# A small binder on the helical face of a histidinol-phosphate aminotransferase

Let's begin with the surface that the binder covered. It lay toward the C-terminal end of a histidinol-phosphate aminotransferase from Selenomonadaceae, where neighbouring helices presented leucines and a tyrosine among lysines and glutamates. Every structure and binding outcome you will meet here was computed rather than measured.

The target sequence: MSRFISERYVNMAPYIPGEQPKDSHFIKLNANETACPPSPKVLEVLASSRMNNLGRYTDPSSMELKKAIAQNYNLKTDQIITGNGSDELLGYIFLTFFERSRICYPDITYGFYKTLADAFAIDQQEIPLKQDFHVDINAYIKSDRHIILANPNAPTGYVLPVSQIEKIVAAKPDRLVVIDEAYIDYGNESCIPLINKYDNLLVIHTMSKSRNLAGAHIGYCLGHKTLIKDLENMRGVLNPFNLSDINMAVGTAAIYDKDYLKSSIDAIIETRDYTTEALRKLDFYVLSSHTNFIFVSHPWLSAAEYNAQLRNLGILARHYNSPERIKNFLRITIGTKEEMAAVIAATKKILLKIAA

The starting binder, 78 residues long: GIDFFFQIMIMSKKERKELAKELSKMTKKELKELLKEIIEEAYNGNIDKEWLKLDVEGDVELAEDMIKDFGLKPKEDK

Here is the predicted structure of the unmutated complex.
Amino acid sequence: MSRFISERYVNMAPYIPGEQPKDSHFIKLNANETACPPSPKVLEVLASSRMNNLGRYTDPSSMELKKAIAQNYNLKTDQIITGNGSDELLGYIFLTFFERSRICYPDITYGFYKTLADAFAIDQQEIPLKQDFHVDINAYIKSDRHIILANPNAPTGYVLPVSQIEKIVAAKPDRLVVIDEAYIDYGNESCIPLINKYDNLLVIHTMSKSRNLAGAHIGYCLGHKTLIKDLENMRGVLNPFNLSDINMAVGTAAIYDKDYLKSSIDAIIETRDYTTEALRKLDFYVLSSHTNFIFVSHPWLSAAEYNAQLRNLGILARHYNSPERIKNFLRITIGTKEEMAAVIAATKKILLKIAA
Amino acid sequence: GIDFFFQIMIMSKKERKELAKELSKMTKKELKELLKEIIEEAYNGNIDKEWLKLDVEGDVELAEDMIKDFGLKPKEDK
């Protein structure tokens, strides 16, 4: 640590991403990356003369991408801000609305919320998930704190219906509710339409999951125009040309390719449902996921040992060392049918070896 | 019907060795046909054809590993 670091940040703890293998022989199922390539329309853009524009600054308003998103969701462009993944937009939200304020979120959720709250010294409350891992909706209805909820939630995969989100939003209009919809496209109803009814709601999206663009890192946030104006002002302070012209064009093409989005989603849902059934037949407890991953536990094979043995067989999954109540669970991304069949075959080999 | 994996799970080491000997007498084609029947019975015929193919391939690997673990050689296809 340098002697020049601000005293405020001497104890900050960065988010630790999942293992990035140097060896290309791993089946990588640890970061909820997609099994599918990007849309063919994205690949066309990358091969196009648009790439000749890189000598000029990007449009600081990202208007091309905002128009595509607005058309897709029947919104206006003043209800939209874009960014370098949802993580950049979360940073703007935490700085703009949560710093010097109070927030709450589930104890078992996306770890980046705690990373940001710790770094900005935000008064944070972790509200435990219920014993069955569902969100304790009543605690959020009653709270005076600003709220951030991943919906569907990671690592559990559970989703709240829009009617329950609306109860939380409507209960206390003087605190902000942020809904992180990174996994919403996997067969779920979005709460985006509620932004036309409530001015205390922000909804965050990413192209990293259902749109097969994790490597591009494109995100957007939707909300009442007054909230979006506050965020656009923060963006202008921190990075006024934040979204590259490449990612503006790539994101626009991805939004327009609705058919590829649907086929990618349908393939993942089918594969998820088969994998869930197959693991349950092997005596795994598998949470009923509404995402592109599953959260699994076995009664006599510890998650730590299961994860290590999968790795020995060339499969990377995500294991959590804390909190205690999830140490015996493993999060597994849903890949291709062939990749998930390899997971099932590896699991049978592991169970037979341990039972011997 | 009982899935192939579960049949092995309840076997002793001696029983697994005898099974490995029986499986080593089968070609890969014969083994695939046997495992396909076992899987179809375990699902009461209610399994998608693509997933059936992938499950058979996985159980063939399990069987071949078992044969090799007991120092035996799988019978070669024609």
């Amino acid at each position: 640590m340098s002697r020049f670091i601000s005293e405020r940040y001497v104890n900050m703890a960065p988010y630790i991403p999942g293992e990035q293998p140097k060896d290309s022989h791993f089946i990588k199922l640890n970061a909820n990356e997609t099994a599918c390539p990007p849309s063919p329309k994205v690949l066309e853009v990358l091969a196009s003369s648009r790439m000749n524009n890189l000598g000029r600054y990007t449009d600081p308003s990202s208007m091309e991408l905002k128009k595509a998103i607005a058309q897709n969701y029947n919104l206006k462009t003043d209800q939209i801000i874009t960014g370098n993944g949802s993580d950049e937009l979360l940073g703007y939200i935490f700085l703009t609305f949560f710093e010097r304020s109070r927030i709450c979120y589930p104890d078992i959720t996306y770890g980046f919320y705690k990373t940001l709250a710790d770094a900005f010294a935000i008064d944070q409350q972790e509200i435990p998930l219920k014993q069955d891992f569902h969100v304790d909706i009543n605690a959020y209805i009653k709270s005076d704190r600003h709220i951030i909820l991943a919906n569907p939630n990671a690592p559990t995969g559970y989703v709240l219906p829009v009617s329950q989100i609306e109860k939380i939003v409507a209960a206390k209009p003087d605190r902000l509710v942020v809904i992180d919809e990174a996994y919403i496209d996997y067969g779920n109803e979005s709460c985006i339409p509620l932004i036309n009814k409530y001015d205390n709601l922000l909804v965050i999206h990413t192209m990293s999951k259902s749109r097969n663009l994790a490597g591009a890192h494109i995100g957007y946030c939707l909300g009442h125009k007054t909230l979006i104006k506050d965020l656009e002002n923060m963006r202008g302070v921190l990075n006024p040309f934040n979204l590259s012209d490449i990612n503006m064009a790539v994101g626009t093409a991805a939004i327009y390719d609705k058919d590829y989005l649907k086929s990618s989603i349908d393939a993942i849902i089918e594969t998820r449902d088969y994998t869930t059934e197959a693991l349950r037949k092997l005596d795994f407890y598998v949470l009923s996921s509404h995402t592109n991953f599953i959260f699994v536990s076995h009664p006599w094979l510890s998650a730590a040992e299961y994860n290590a043995q999968l790795r020995n067989l060339g499969i990377l999954a995500r294991h959590y060392n804390s909190p205690e109540r999830i140490k015996n669970f493993l999060r597994i991304t849903i890949g291709t049918k062939e990749e998930m069949a390899a997971v099932i075959a590896a699991t049978k080999k592991i169970l037979l070896k341990i039972a011997a | 019907g009982i899935d192939f994996f579960f049949q092995i799970m309840i076997m002793s080491k001696k029983e697994r060795k005898e099974l490995a000997k029986e499986l080593s007498k089968m070609t890969k084609k014969e083994l695939k046909e046997l495992l396909k029947e076992i899987i179809e019975e375990a699902y009461n015929g209610n399994i998608d054809k693509e997933w059936l193919k992938l499950d058979v391939e996985g159980d063939v690997e399990l069987a071949e590993d078992m044969i090799k673990d007991f120092g035996l050689k799988p019978k070669e296809d024609k």

Residue numbers in the hundreds belong to the target, and smaller ones to the binder. The binder's first helix laid F5, I8 and M9 around the target's L352. Its fourth helix ran from E50 and W51, beside the target's K337, to an acidic stretch facing K348 and K349. Each step mutated the running best and was compared with it, beginning with this starting design.

## The acidic face of helix 4

Step one, D59E+E61Q: predicted affinity went down. The binder's D59 had formed a salt bridge with the target's K348, and E61 with K349. The mutations lengthened the first acid and neutralized the second, which may have spoiled the pairing with the lysines. The variant could not be placed reliably on the target, so that remained an inference.

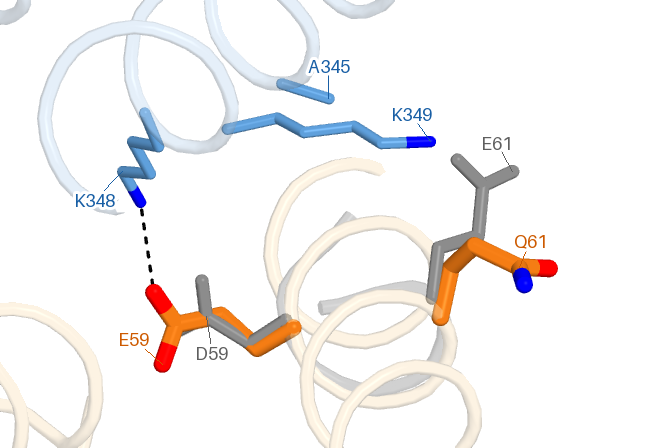
D59E+E61Q beside the target's A345, K348 and K349, with old side chains in gray, new ones in orange and target residues in blue. These views use one predicted model apiece and draw its polar contacts as dashes; only those that persist from model to model count as bonds in the text.

In step two, adding D59E+D65N was expected to make binding much weaker. D65 had also paired with K349, and asparagine kept its shape while removing its charge. Again no dependable complex emerged. You might suspect the repeated D59E, but it was never tried alone, and each time it came with the loss of an acid. The starting design remained the running best.

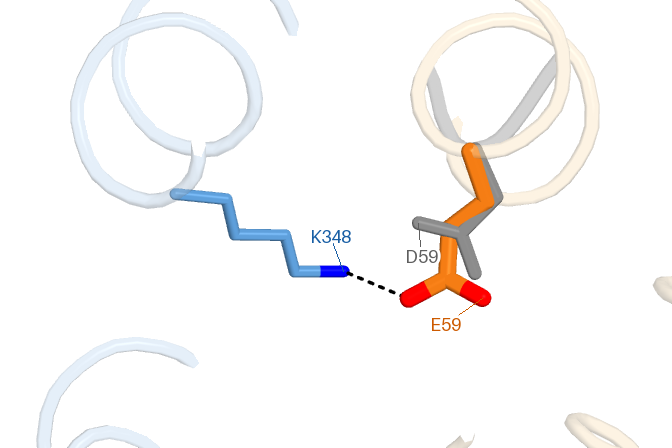
D59E beside the target's K348.

According to the prediction, step three, E50Y+G58N, made the binder far worse at holding the target. E50 had rested against K337 and formed a salt bridge with it, despite the like charge of E338 nearby. G58 had only grazed A345. Tyrosine gave up the charge, and asparagine added bulk where there may have been little room. With the binding arrangement uncertain, either could have been responsible.

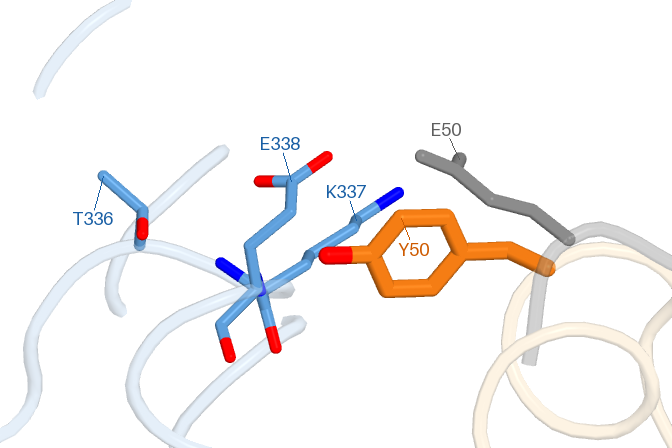
E50Y near the target's T336, K337 and E338, with the variant laid onto the earlier design's pose.

## The hydrophobic contacts and their neighbours

Step four, M9L in helix 1: predicted affinity stayed about level. Methionine had reached the target's W300, L352 and A355, whereas the shorter, branched leucine touched only L352. Elsewhere, the binder's L54 picked up contact with E338. The outer contacts of M9 seemed dispensable here, but the mutation offered no advantage and was not kept.

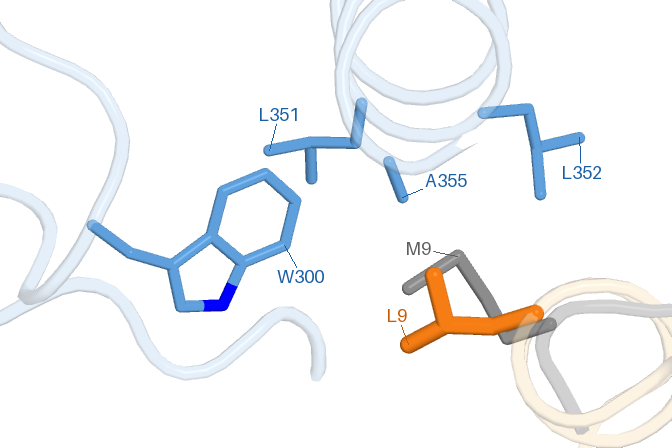
M9L among the target's W300, L351, L352 and A355.

In step five, introducing W51Q was expected to weaken binding greatly. The tryptophan had lain against the target's T271, Y274 and K337, and the glutamine variant found no convincing placement. Because this mutation came alone, we can pin the result on position 51. A small polar side chain presumably could not replace the broad surface of the indole ring.

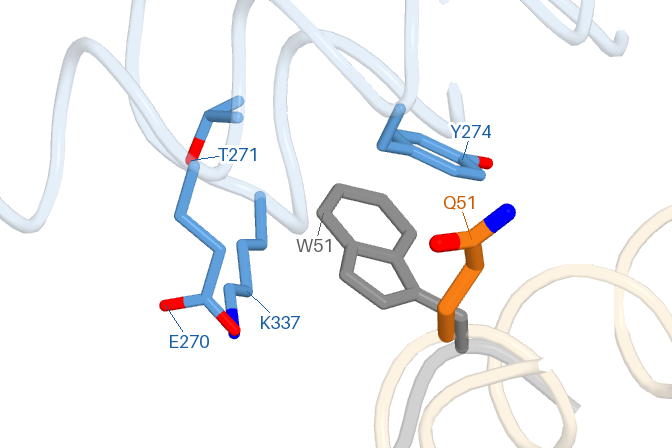
W51Q among the target's E270, T271, Y274 and K337.

The prediction for step six, E50P+E61D, was a poorer hold on the target. Proline removed the acid that had paired with K337 and constrained the backbone near the start of helix 4. Aspartate kept the charge facing K349 but shortened its reach. The modelled complex was too uncertain to read new contacts from, and the mutations could not be separated.

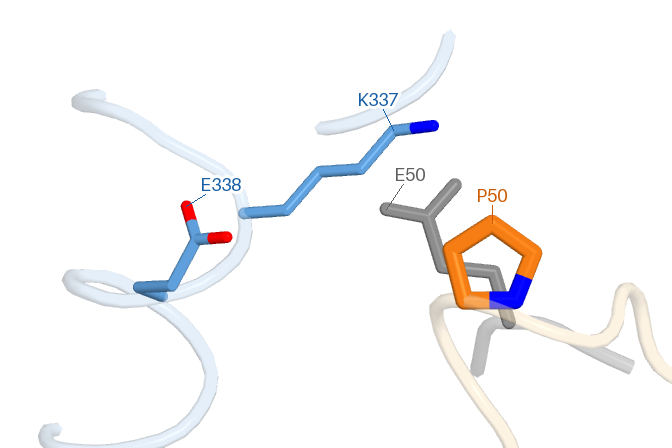
E50P beside the target's K337 and E338.

Step seven, L54I: predicted affinity fell sharply. Leucine had sat against the target's K337 and A341, and with isoleucine the binder no longer settled into a trustworthy position. Notice that these side chains are isomers. Isoleucine branches closer to the backbone, so the likely problem was its shape, either against the target or within the helix.

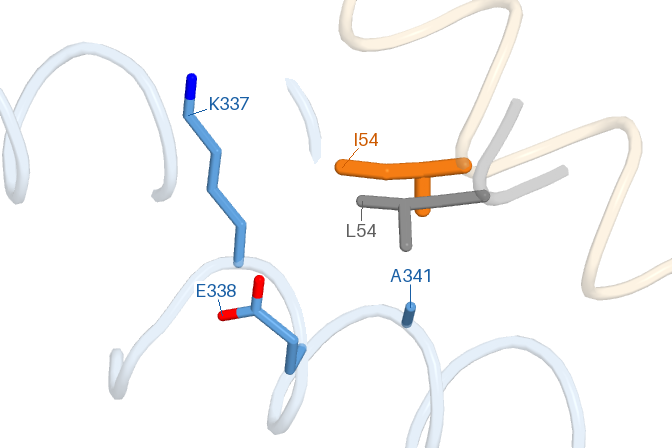
L54I beside the target's K337, E338 and A341.

In step eight, adding M9W+E61Q was expected to loosen binding. Tryptophan kept methionine's contacts with W300, L352 and A355 and reached L351 too, while L54 again touched E338. Glutamine at 61, however, made no lasting contact where glutamate had paired with K349. That loss may have outweighed the extra packing, although the bulky tryptophan could have carried its own cost. We were still working from the starting design.

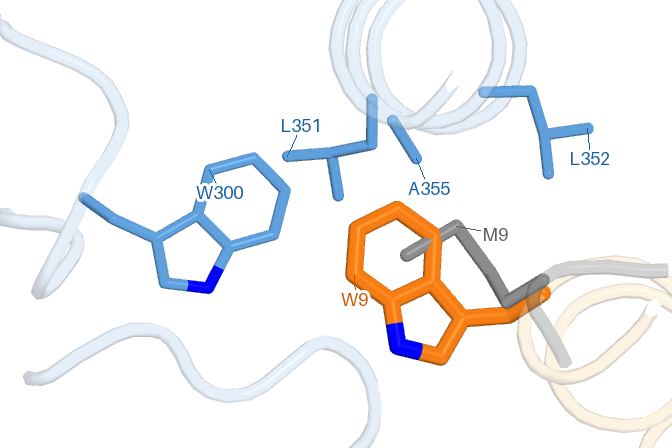
M9W among the target's W300, L351, L352 and A355.

According to the prediction, step nine, F5Y+L62I, left the binder better at holding the target. Tyrosine preserved phenylalanine's packing against L282, K348, L351 and L352. Isoleucine stayed against K348 and K349 but let go of L352.

The gains appeared elsewhere. The binder's D3 formed a salt bridge with K348, L54 touched E338, and D65 packed against K349, while M9 lost W300 and Y43 lost K281. This suggested a small, favourable reseating of the binder, for which neither mutation could take sole credit. The pair was carried forward as the running best.

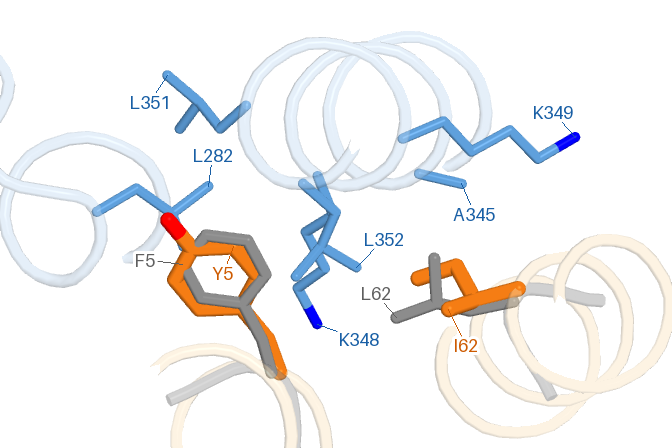
F5Y+L62I among the target's L282, A345, K348, K349, L351 and L352.

Step ten, M9L+K53D: predicted affinity dropped. Position 9 kept L352 and lost A355, and position 53 had no persistent target contact before or after. Since M9L had been roughly neutral earlier, the charge reversal was a plausible culprit, perhaps by unsettling an already acidic helix. But the background had changed too, and the contacts did not decide the matter.

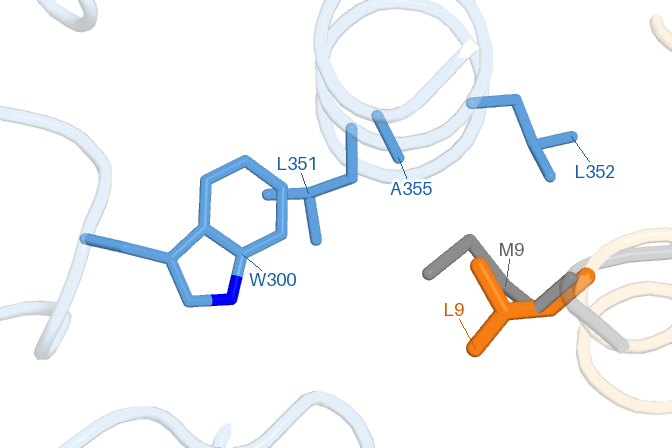
M9L beside the target's W300, L351, L352 and A355.

## Around the target's Y274 and the lysine pair

In step eleven, adding D55E was expected to tighten binding. Both aspartate and glutamate hydrogen-bonded to the target's Y274, so the contacts alone did not explain the gain. The longer side chain may have made that bond more comfortably, and glutamate generally suits a helix better. D55E joined the running best.

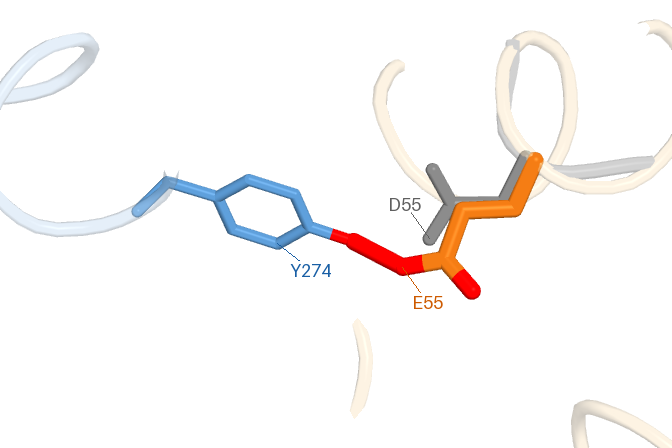
D55E beside the target's Y274.

By the prediction, step twelve, R16F+I62K, left the binder with a far poorer grip. R16, in helix 2, had only brushed the target's L352 and A356, while I62 had packed against K348 and K349. No reliable placement survived. Putting a lysine against those lysines plausibly traded packing for repulsion, though replacing arginine with an aromatic ring may also have hurt.

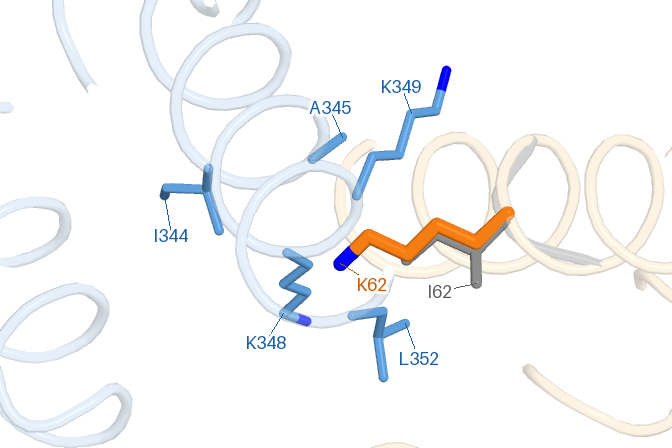
I62K near the target's I344, A345, K348, K349 and L352, with the variant laid onto the earlier design's pose.

Step thirteen, I47V: predicted affinity declined. This loop residue had made glancing contact with the target's Y274, and the smaller valine made none that lasted. Farther along, the binder's D65 stopped packing against K349. Perhaps isoleucine had helped position helix 4, but such modest changes explained the result only partly.

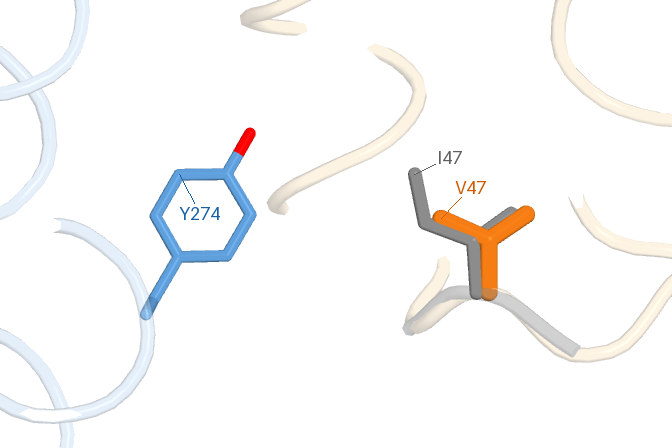
I47V near the target's Y274.

In step fourteen, introducing I39E+E61S was expected to strengthen binding. Position 39, in helix 3, had no stable target contact as either residue. At 61, serine replaced the salt bridge to K349 with a hydrogen bond. Meanwhile the binder's W51 gained a hydrogen bond to E270, and E55 formed a salt bridge with K348 as D59 lost its own.

So a charge at 61 was not essential in this design. Serine may have let the helix settle differently, or I39E may have acted through the fold or the overall charge. Both mutations were kept.

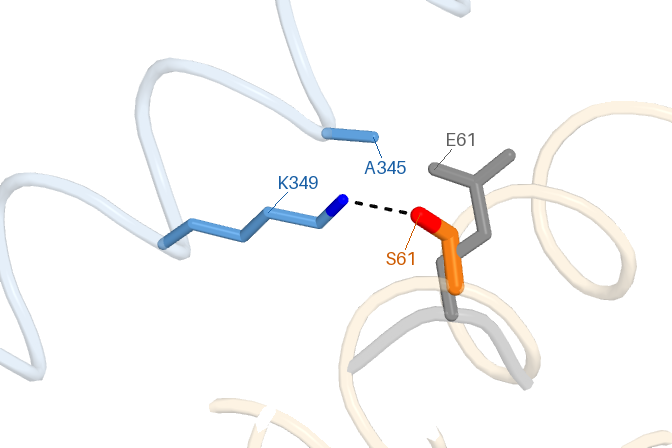
E61S beside the target's A345 and K349.

## What this surface wanted

That design was the best overall. It carried F5Y+I39E+D55E+E61S+L62I, had a confidently modelled interface, and was predicted to bind far better than the start.

The final sequence: GIDFYFQIMIMSKKERKELAKELSKMTKKELKELLKEIEEEAYNGNIDKEWLKLEVEGDVSIAEDMIKDFGLKPKEDK

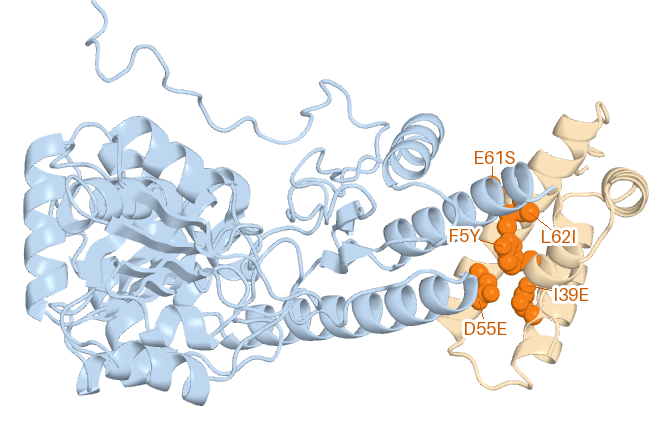
The whole final complex, with the target in pale blue, the binder in pale orange and side chains that differ from the start as orange spheres.

So what should you take away? The predictions favoured tryptophan at binder position 51, against the target's T271, Y274 and K337, and leucine at 54, against K337, E338 and A341. Around the target's L352, the best design placed an aromatic ring at 5 and hydrophobic side chains at 8 and 9, with R16 hydrogen-bonding to the backbone.

The target's lysines were best served by a mix of packing and polar partners: E50 for K337, E55 for K348 as well as Y274, D65 and a small serine at 61 for K349, and a hydrophobic residue at 62 against both K348 and K349.

The clearest things to avoid, by prediction, were glutamine at 51, isoleucine at 54 and valine at 47. Removing the acids at 50 or 65, or putting a positive charge at 62, also looked unfavourable, though each was tried only alongside another mutation.